Redesigning a nanobody against UPF0102 protein SAMN02745217_01153

The target is UPF0102 protein SAMN02745217_01153: MYNKRAVGSEKEQMAAAYLTAAGYRILAANFFTRSGEVDLIAREEEALVFIEVKYRKDLQSGSPLEAIDSKKIRNICKAARYYMYINHIPEDTPCRFDVIGIVGEEVTLIRNAFDAQY

The starting nanobody is: QVQLVESGGGLVQPGGSLRLSCAASGFSVGDNIMTWVRQAPGKGPEWIAVIFPNGFILRTDSTKGRFTISRDNAKNTLYLQMTSLKPEDTALYYCAKIDLEDEPNMYRGPGTQVTVSS

This is the structural model for those sequences.
Amino acid sequence: MYNKRAVGSEKEQMAAAYLTAAGYRILAANFFTRSGEVDLIAREEEALVFIEVKYRKDLQSGSPLEAIDSKKIRNICKAARYYMYINHIPEDTPCRFDVIGIVGEEVTLIRNAFDAQY
Amino acid sequence: QVQLVESGGGLVQPGGSLRLSCAASGFSVGDNIMTWVRQAPGKGPEWIAVIFPNGFILRTDSTKGRFTISRDNAKNTLYLQMTSLKPEDTALYYCAKIDLEDEPNMYRGPGTQVTVSS
């Protein structure tokens, strides 16, 4: 059972509004598995995009665009593969991992922020 | 029924300022997630800023704080104040209402052209 209230959380709602305005089509939010989670899943044109959302109140808490550690990346990738499996998405579908950083009122999107790790 | 009409675009010299307006009908701007997006020739849409019903604002860092979204709920109008305009800001600017309920979607107007040129 996927978390139906995922788009309703403030952090994810902020990111979802941004992505929708940027031309993405949101497919799922807060997709949880035993192995990991993905904050948002969307399509941009042909690509299936898995999005990590990082929020900071200000820069004193560190940049939200700092590198994501390897364990986090592996867990995101495991959840992404599971999403594709249960939704019968072809293995040759173009896939991408993006990061949205939010600091106060400013949003930054990094497309292709990291590569898949298995 | 949802209708959005942008105005205020035109030709402006580098360093100049413009205020874009977006008149809305069929819904209340104050009760909805509202956004400005631009699209330059040959490029995909670029999100600029969003204002939420509670008044919280997010903006892209790519415009370096030069653009400010605002609204007048009594006039049912959304605004984008643009300053220190550069040739790279030349684009079609449109406002949109973001709906995040069942399926995230964007309802946009036809846009207003901004051209920054000597």
């Amino acid at each position: 059972m996927y978390n139906k209230r995922a788009v309703g959380s403030e952090k994810e709602q902020m990111a979802a509004a941004y992505l929708t305005a940027a031309g993405y089509r949101i497919l799922a939010a807060n997709f949880f598995t035993r192995s990991g989670e993905v904050d948002l899943i969307a399509r941009e044109e042909e690509a299936l995009v898995f999005i990590e959302v990082k929020y900071r109140k200000d820069l004193q808490s560190g940049s939200p665009l700092e590198a994501i550690d390897s364990k986090k990346i592996r867990n995101i990738c495991k959840a992404a593969r599971y999403y594709m499996y249960i939704n019968h998405i072809p293995e040759d579908t173009p896939c991408r991992f993006d990061v949205i950083g939010i600091v106060g009122e400013e949003v930054t999107l990094i497309r292709n922020a990291f590569d898949a790790q298995y | 029924q949802v209708q959005l009409v942008e105005s205020g675009g035109g030709l402006v010299q580098p360093g100049g300022s413009l205020r874009l307006s977006c008149a809305a009908s069929g819904f209340s701007v104050g009760d909805n997630i509202m956004t400005w997006v631009r699209q330059a020739p040959g490029k995909g849409p670029e999100w600029i800023a969003v204002i939420f019903p509670n008044g919280f604002i997010l903006r892209t860092d790519s415009t370096k704080g030069r653009f400010t979204i605002s609204r007048d709920n009594a006039k049912n109008t959304l605004y984008l104040q643009m300053t220190s305009l550069k040739p790279e800001d030349t684009a079609l600017y449109y406002c949109a209402k973001i709906d995040l309920e069942d399926e995230p979607n964007m309802y946009r107007g036809p846009g207003t052209q901004v051209t920054v040129s000597s």

All structures and effects on binding here are computational predictions, not measurements.

Design 1 changes the binder with G30→S in CDR1 and F52→W in CDR2, and scores far below the start. G30 has no lasting contact, while F52 rests against the target's helix at Q13, M14 and A17. Tryptophan may be too bulky there, but the model cannot reliably place this variant, so the start remains the incumbent.

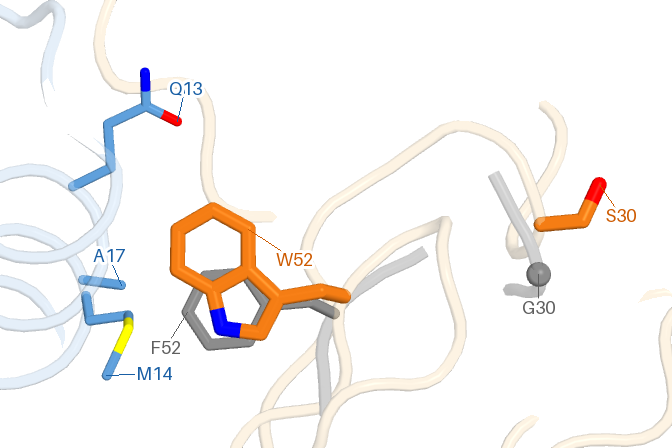
F52→W and G30→S, with old side chains gray, new ones orange, and target residues Q13, M14 and A17 blue. Throughout, dashed lines are the polar contacts of just the one model drawn; only those that persist from model to model count as bonds in the text.

Design 2 combines F52→H, I57→K and R59→D, and predicted binding is greatly reduced. In the incumbent, I57 grazes target E105, and R59 forms backbone hydrogen bonds with target E105 and V107. The new contacts are uncertain, though that acidic stretch could repel an aspartate.

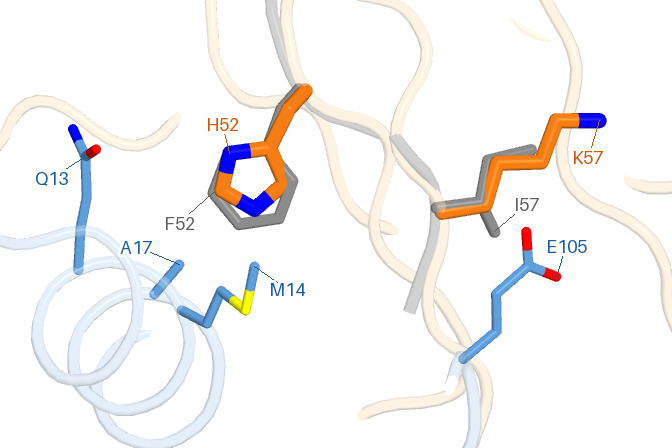
F52→H and I57→K overlaid on the earlier pose, with target Q13, M14, A17 and E105.

With F52→K, L58→W and I98→L, design 3 scores far below the incumbent. L58 normally lies against target M14, E105 and V107, and CDR3's I98 against target A17, T20 and A21. No dependable complex emerges; burying a charge at 52 or crowding 58 might be responsible.

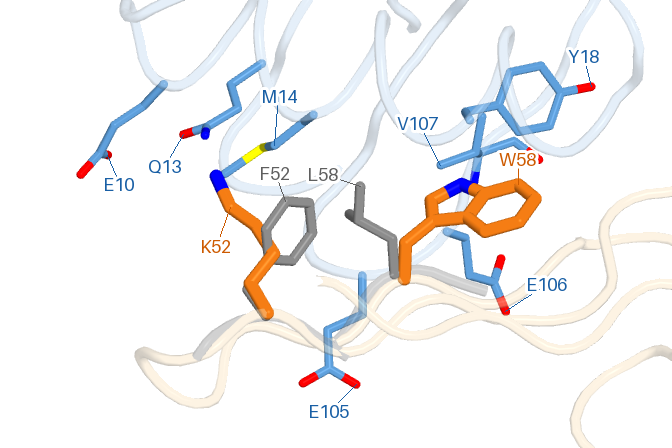
L58→W and F52→K overlaid on the earlier pose, with target Q13, M14, E105 and V107.

Design 4 alters CDR3 with I98→V, L100→S and P104→L, and is much less likely to bind, by the model. L100 had touched target V7, A16 and A17, and P104 target I26. Shrinking 98 and 100 plausibly uncovers nonpolar surface, although the new arrangement is unresolved.

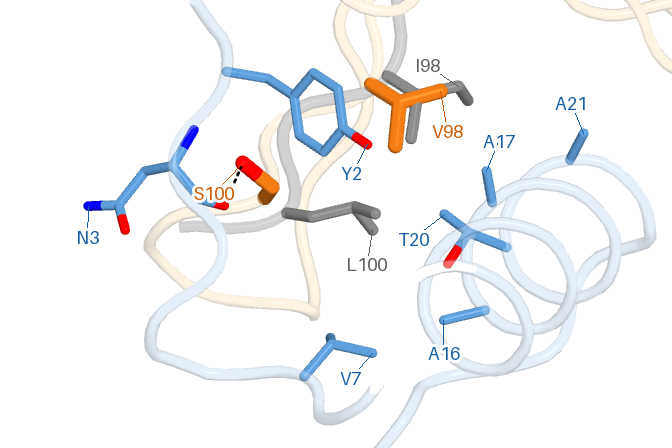
L100→S and I98→V, with target V7, A16, A17, T20 and A21.

Design 5 brings T35→N, L100→Q and M106→F, and scores far below the incumbent. T35 and M106 both meet target A21 beforehand. Position 100 again turns polar, a possible cost, but without a trustworthy structure the cause stays open.

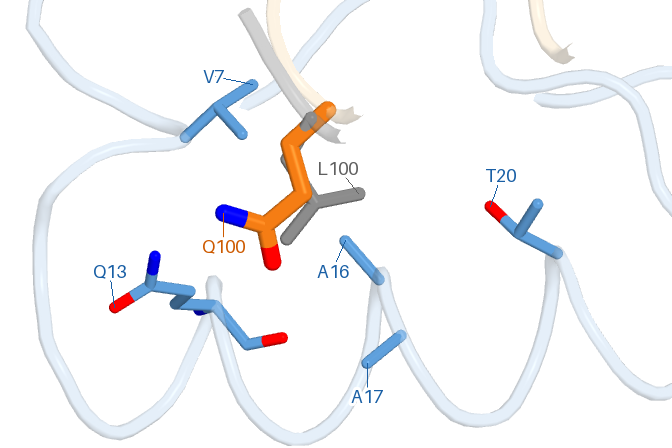
L100→Q overlaid on the earlier pose, near target V7, A16 and A17.

Design 6 pairs F56→H with L58→G in CDR2, and predicted binding is improved. Where F56 leaned on target M14 and E105, histidine hydrogen-bonds to target E10, as the binder's N54 now does too. Glycine gives up most of leucine's contacts, so the new polar bonds may outweigh that loss. Both changes carry forward.

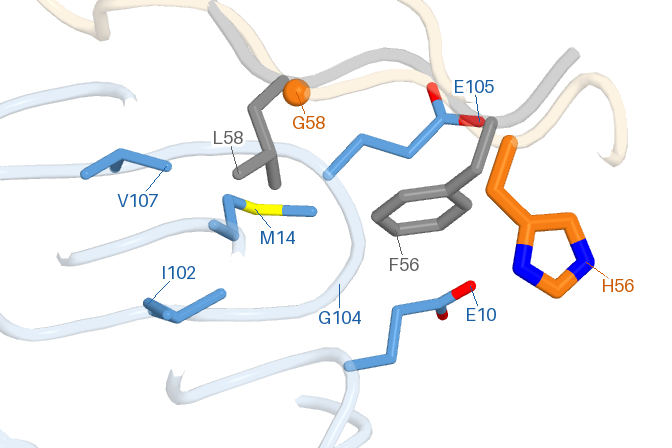
L58→G and F56→H, with target E10, M14, E105 and V107.

Design 7 makes G58→L and I98→T, and scores far below the new incumbent. G58 had only brushed target M14 and E105, while I98 sat against target A17. The variant finds no reliable placement, and the old contacts do not explain so large a drop.

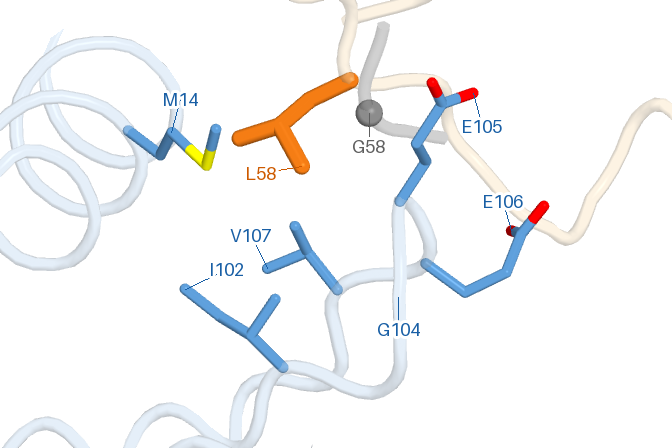
G58→L, with target M14, I102, E105 and V107.

Design 8 carries V50→I, G58→L and E101→S, and scores above the incumbent. In CDR2, valine had only skimmed target M14 and A17, whereas the longer isoleucine settles against A17 and Y18. Leucine regains target M14, E105 and V107, and S101 just grazes target K4. Fuller hydrophobic packing is the likely benefit, though no change is isolated. All three are kept.

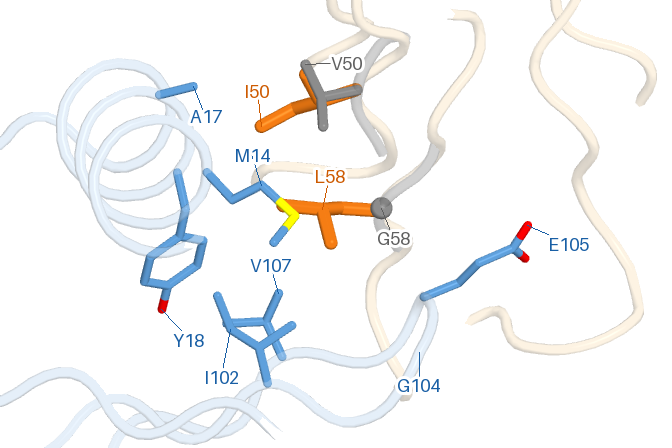
G58→L and V50→I, with target M14, A17, Y18, E105 and V107.

Design 9 introduces I33→T, F52→G and I98→T, and is more likely to bind, by the model. CDR1's position 33 moves from target A17 to M14, glycine surrenders the ring's packing against both, and T98 keeps target A17 but loses T20. The binder shifts: P53 and the N54 backbone engage target E10, while P104 leaves target Y2 and I26. Smaller side chains may let CDR2 settle closer to the helix. This becomes the incumbent, showing that I98→T, also present in design 7, is tolerated in some settings.

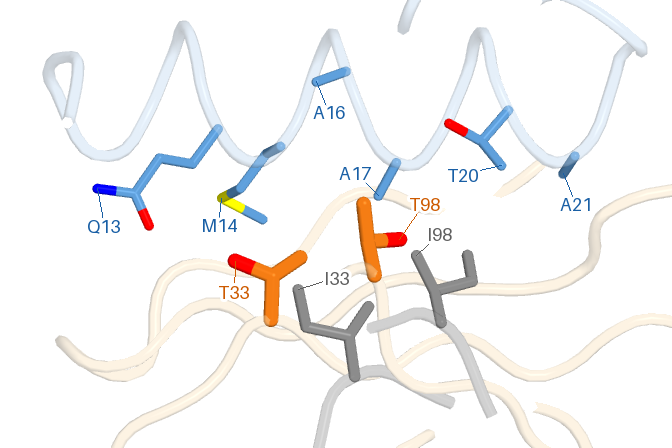
I98→T and I33→T, with target M14, A17 and T20.

Design 10 makes R59→H and T98→F, and predicted binding is reduced. Histidine preserves the backbone hydrogen bond to target E105 but loses arginine's salt bridge to it. Phenylalanine spreads beyond target A17 to A16 and T20, so the added contact apparently fails to repay the lost charge pair, or is itself unhelpful.

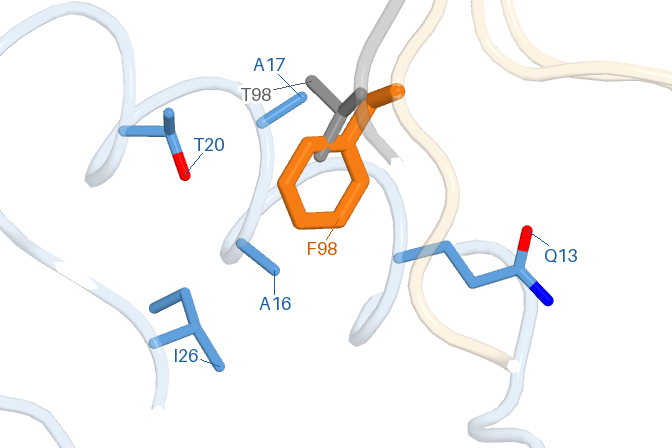
T98→F, with target A16, A17 and T20.

Design 11, with G52→H, E103→Y and M106→Q, scores far below the incumbent. Beforehand, G52 lies close to target E10 and M14, M106 rests on target T20, and E103 has no regular partner. Histidine may refill space the shifted binder needs, but the model offers no firm complex.

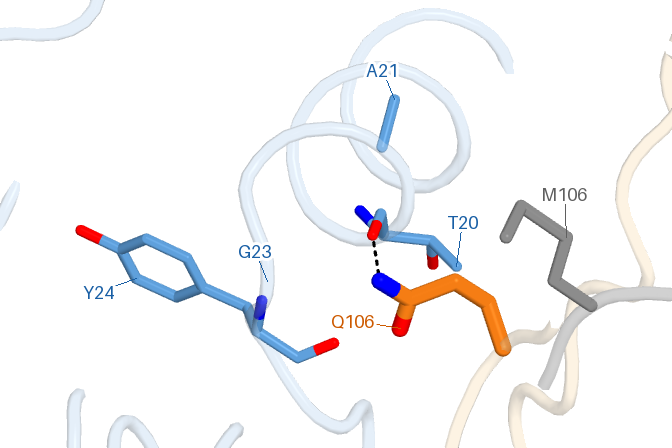
M106→Q, with target T20, A21 and Y24.

Design 12 combines T33→Q, R59→Y and E103→D, and predicted binding is sharply reduced. Tyrosine cannot reproduce the salt bridge to target E105, and glutamine may be too long where T33 meets target M14. The new contacts are too uncertain to confirm either explanation.

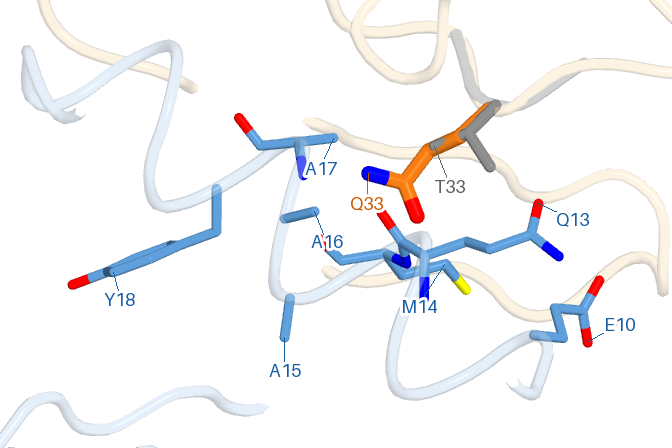
T33→Q overlaid on the earlier pose, near target Q13, M14 and A17.

Design 13 makes T98→I, S101→G and N105→S in CDR3, and scores below the incumbent. Isoleucine adds target T20 and A21, and G101 brushes target Y2. Serine loses asparagine's packing and hydrogen bond to the backbone of target I26. The binder also shifts, parting T33 from target M14, and P53 and the N54 backbone from target E10. These losses seem to outweigh the gains.

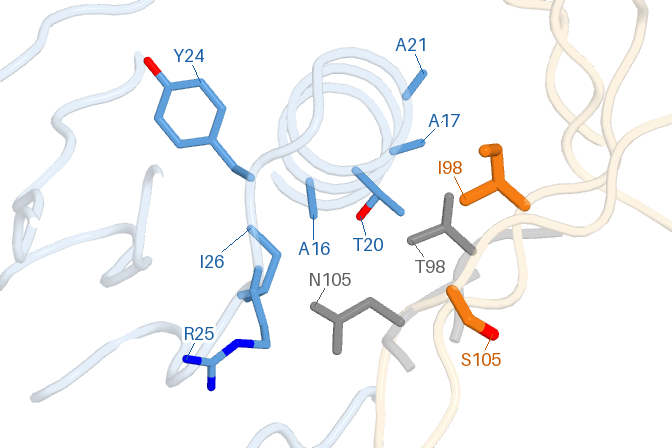
T98→I and N105→S, with target A17, T20, A21 and I26.

With I50→W, P53→R and E103→Y, design 14 is much less likely to bind, by the model. I50 fits against target M14, A17 and Y18, and P53 against target E10. The variant's position is unresolved, but tryptophan could overfill its site, and losing proline could loosen CDR2.

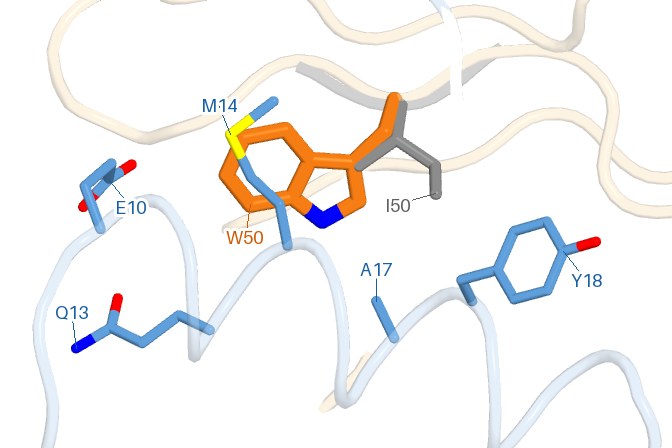
I50→W, with target M14, A17 and Y18.

Design 15 pairs G52→F with G55→N and scores far below the incumbent. Both glycines lightly touch target E10, and no convincing complex forms without them. Earlier incumbents accommodated F52, so any clash probably depends on the shifted arrangement.

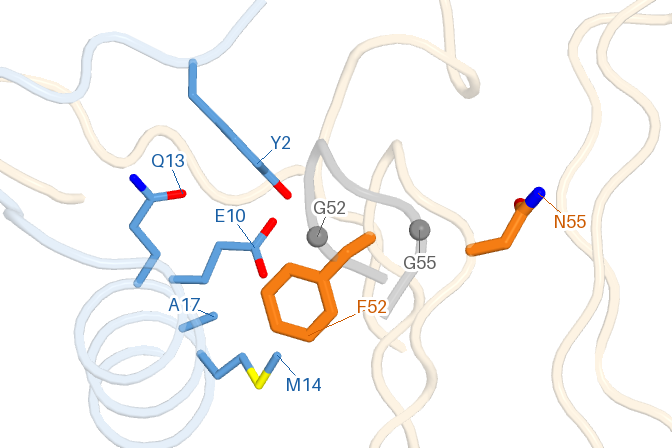
G52→F and G55→N, with target E10, Q13, M14 and A17.

Design 16 brings G52→F, D102→P and N105→D, and predicted binding is greatly reduced. D102 has no stable contact, but N105 bonds to the backbone of target I26, and aspartate lacks its side-chain donor. Crowding at 52 is another suspect, though the new geometry is unreliable.

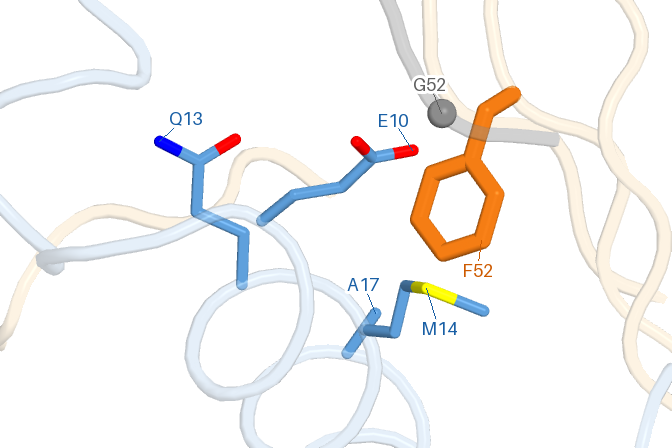
G52→F, with target E10, Q13, M14 and A17.

The best overall is design 9, which scores far above the start and carries I33→T, V50→I, F52→G, F56→H, I98→T and E101→S: QVQLVESGGGLVQPGGSLRLSCAASGFSVGDNTMTWVRQAPGKGPEWIAIIGPNGHILRTDSTKGRFTISRDNAKNTLYLQMTSLKPEDTALYYCAKTDLSDEPNMYRGPGTQVTVSS

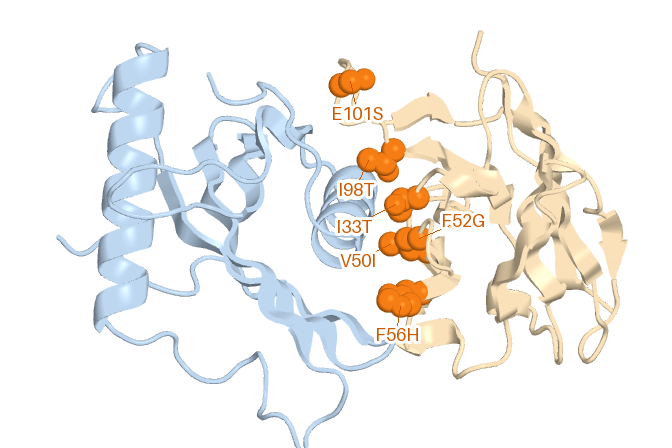
The final complex, with the target pale blue, the binder pale orange, and side chains that differ from the start as orange spheres.

The predictions favor a hydrophobic center, with the binder's W47, I50 and L58 covering target M14, A17, Y18, I102 and V107. Medium aliphatic side chains suit 50 and 58, while L100 and M106 extend the nonpolar cover to target A16, I26 and T20. Around this, they favor specific polar partners: H56 hydrogen-bonding to target E10 and K11, P53 and N54 meeting target E10, R59 pairing with target E105, and N105 holding the backbone of target I26. Small residues at 33, 52 and 98 are favored as a group.

The model disfavors designs that put tryptophan at 50, 52 or 58, refill 52 once the binder has shifted, make 100 polar, or replace R59 or N105. Those changes always came with others, so each warning is an inference. Extra contact alone is not enough: the predictions favor packing that leaves the surrounding hydrogen bonds and salt bridge intact.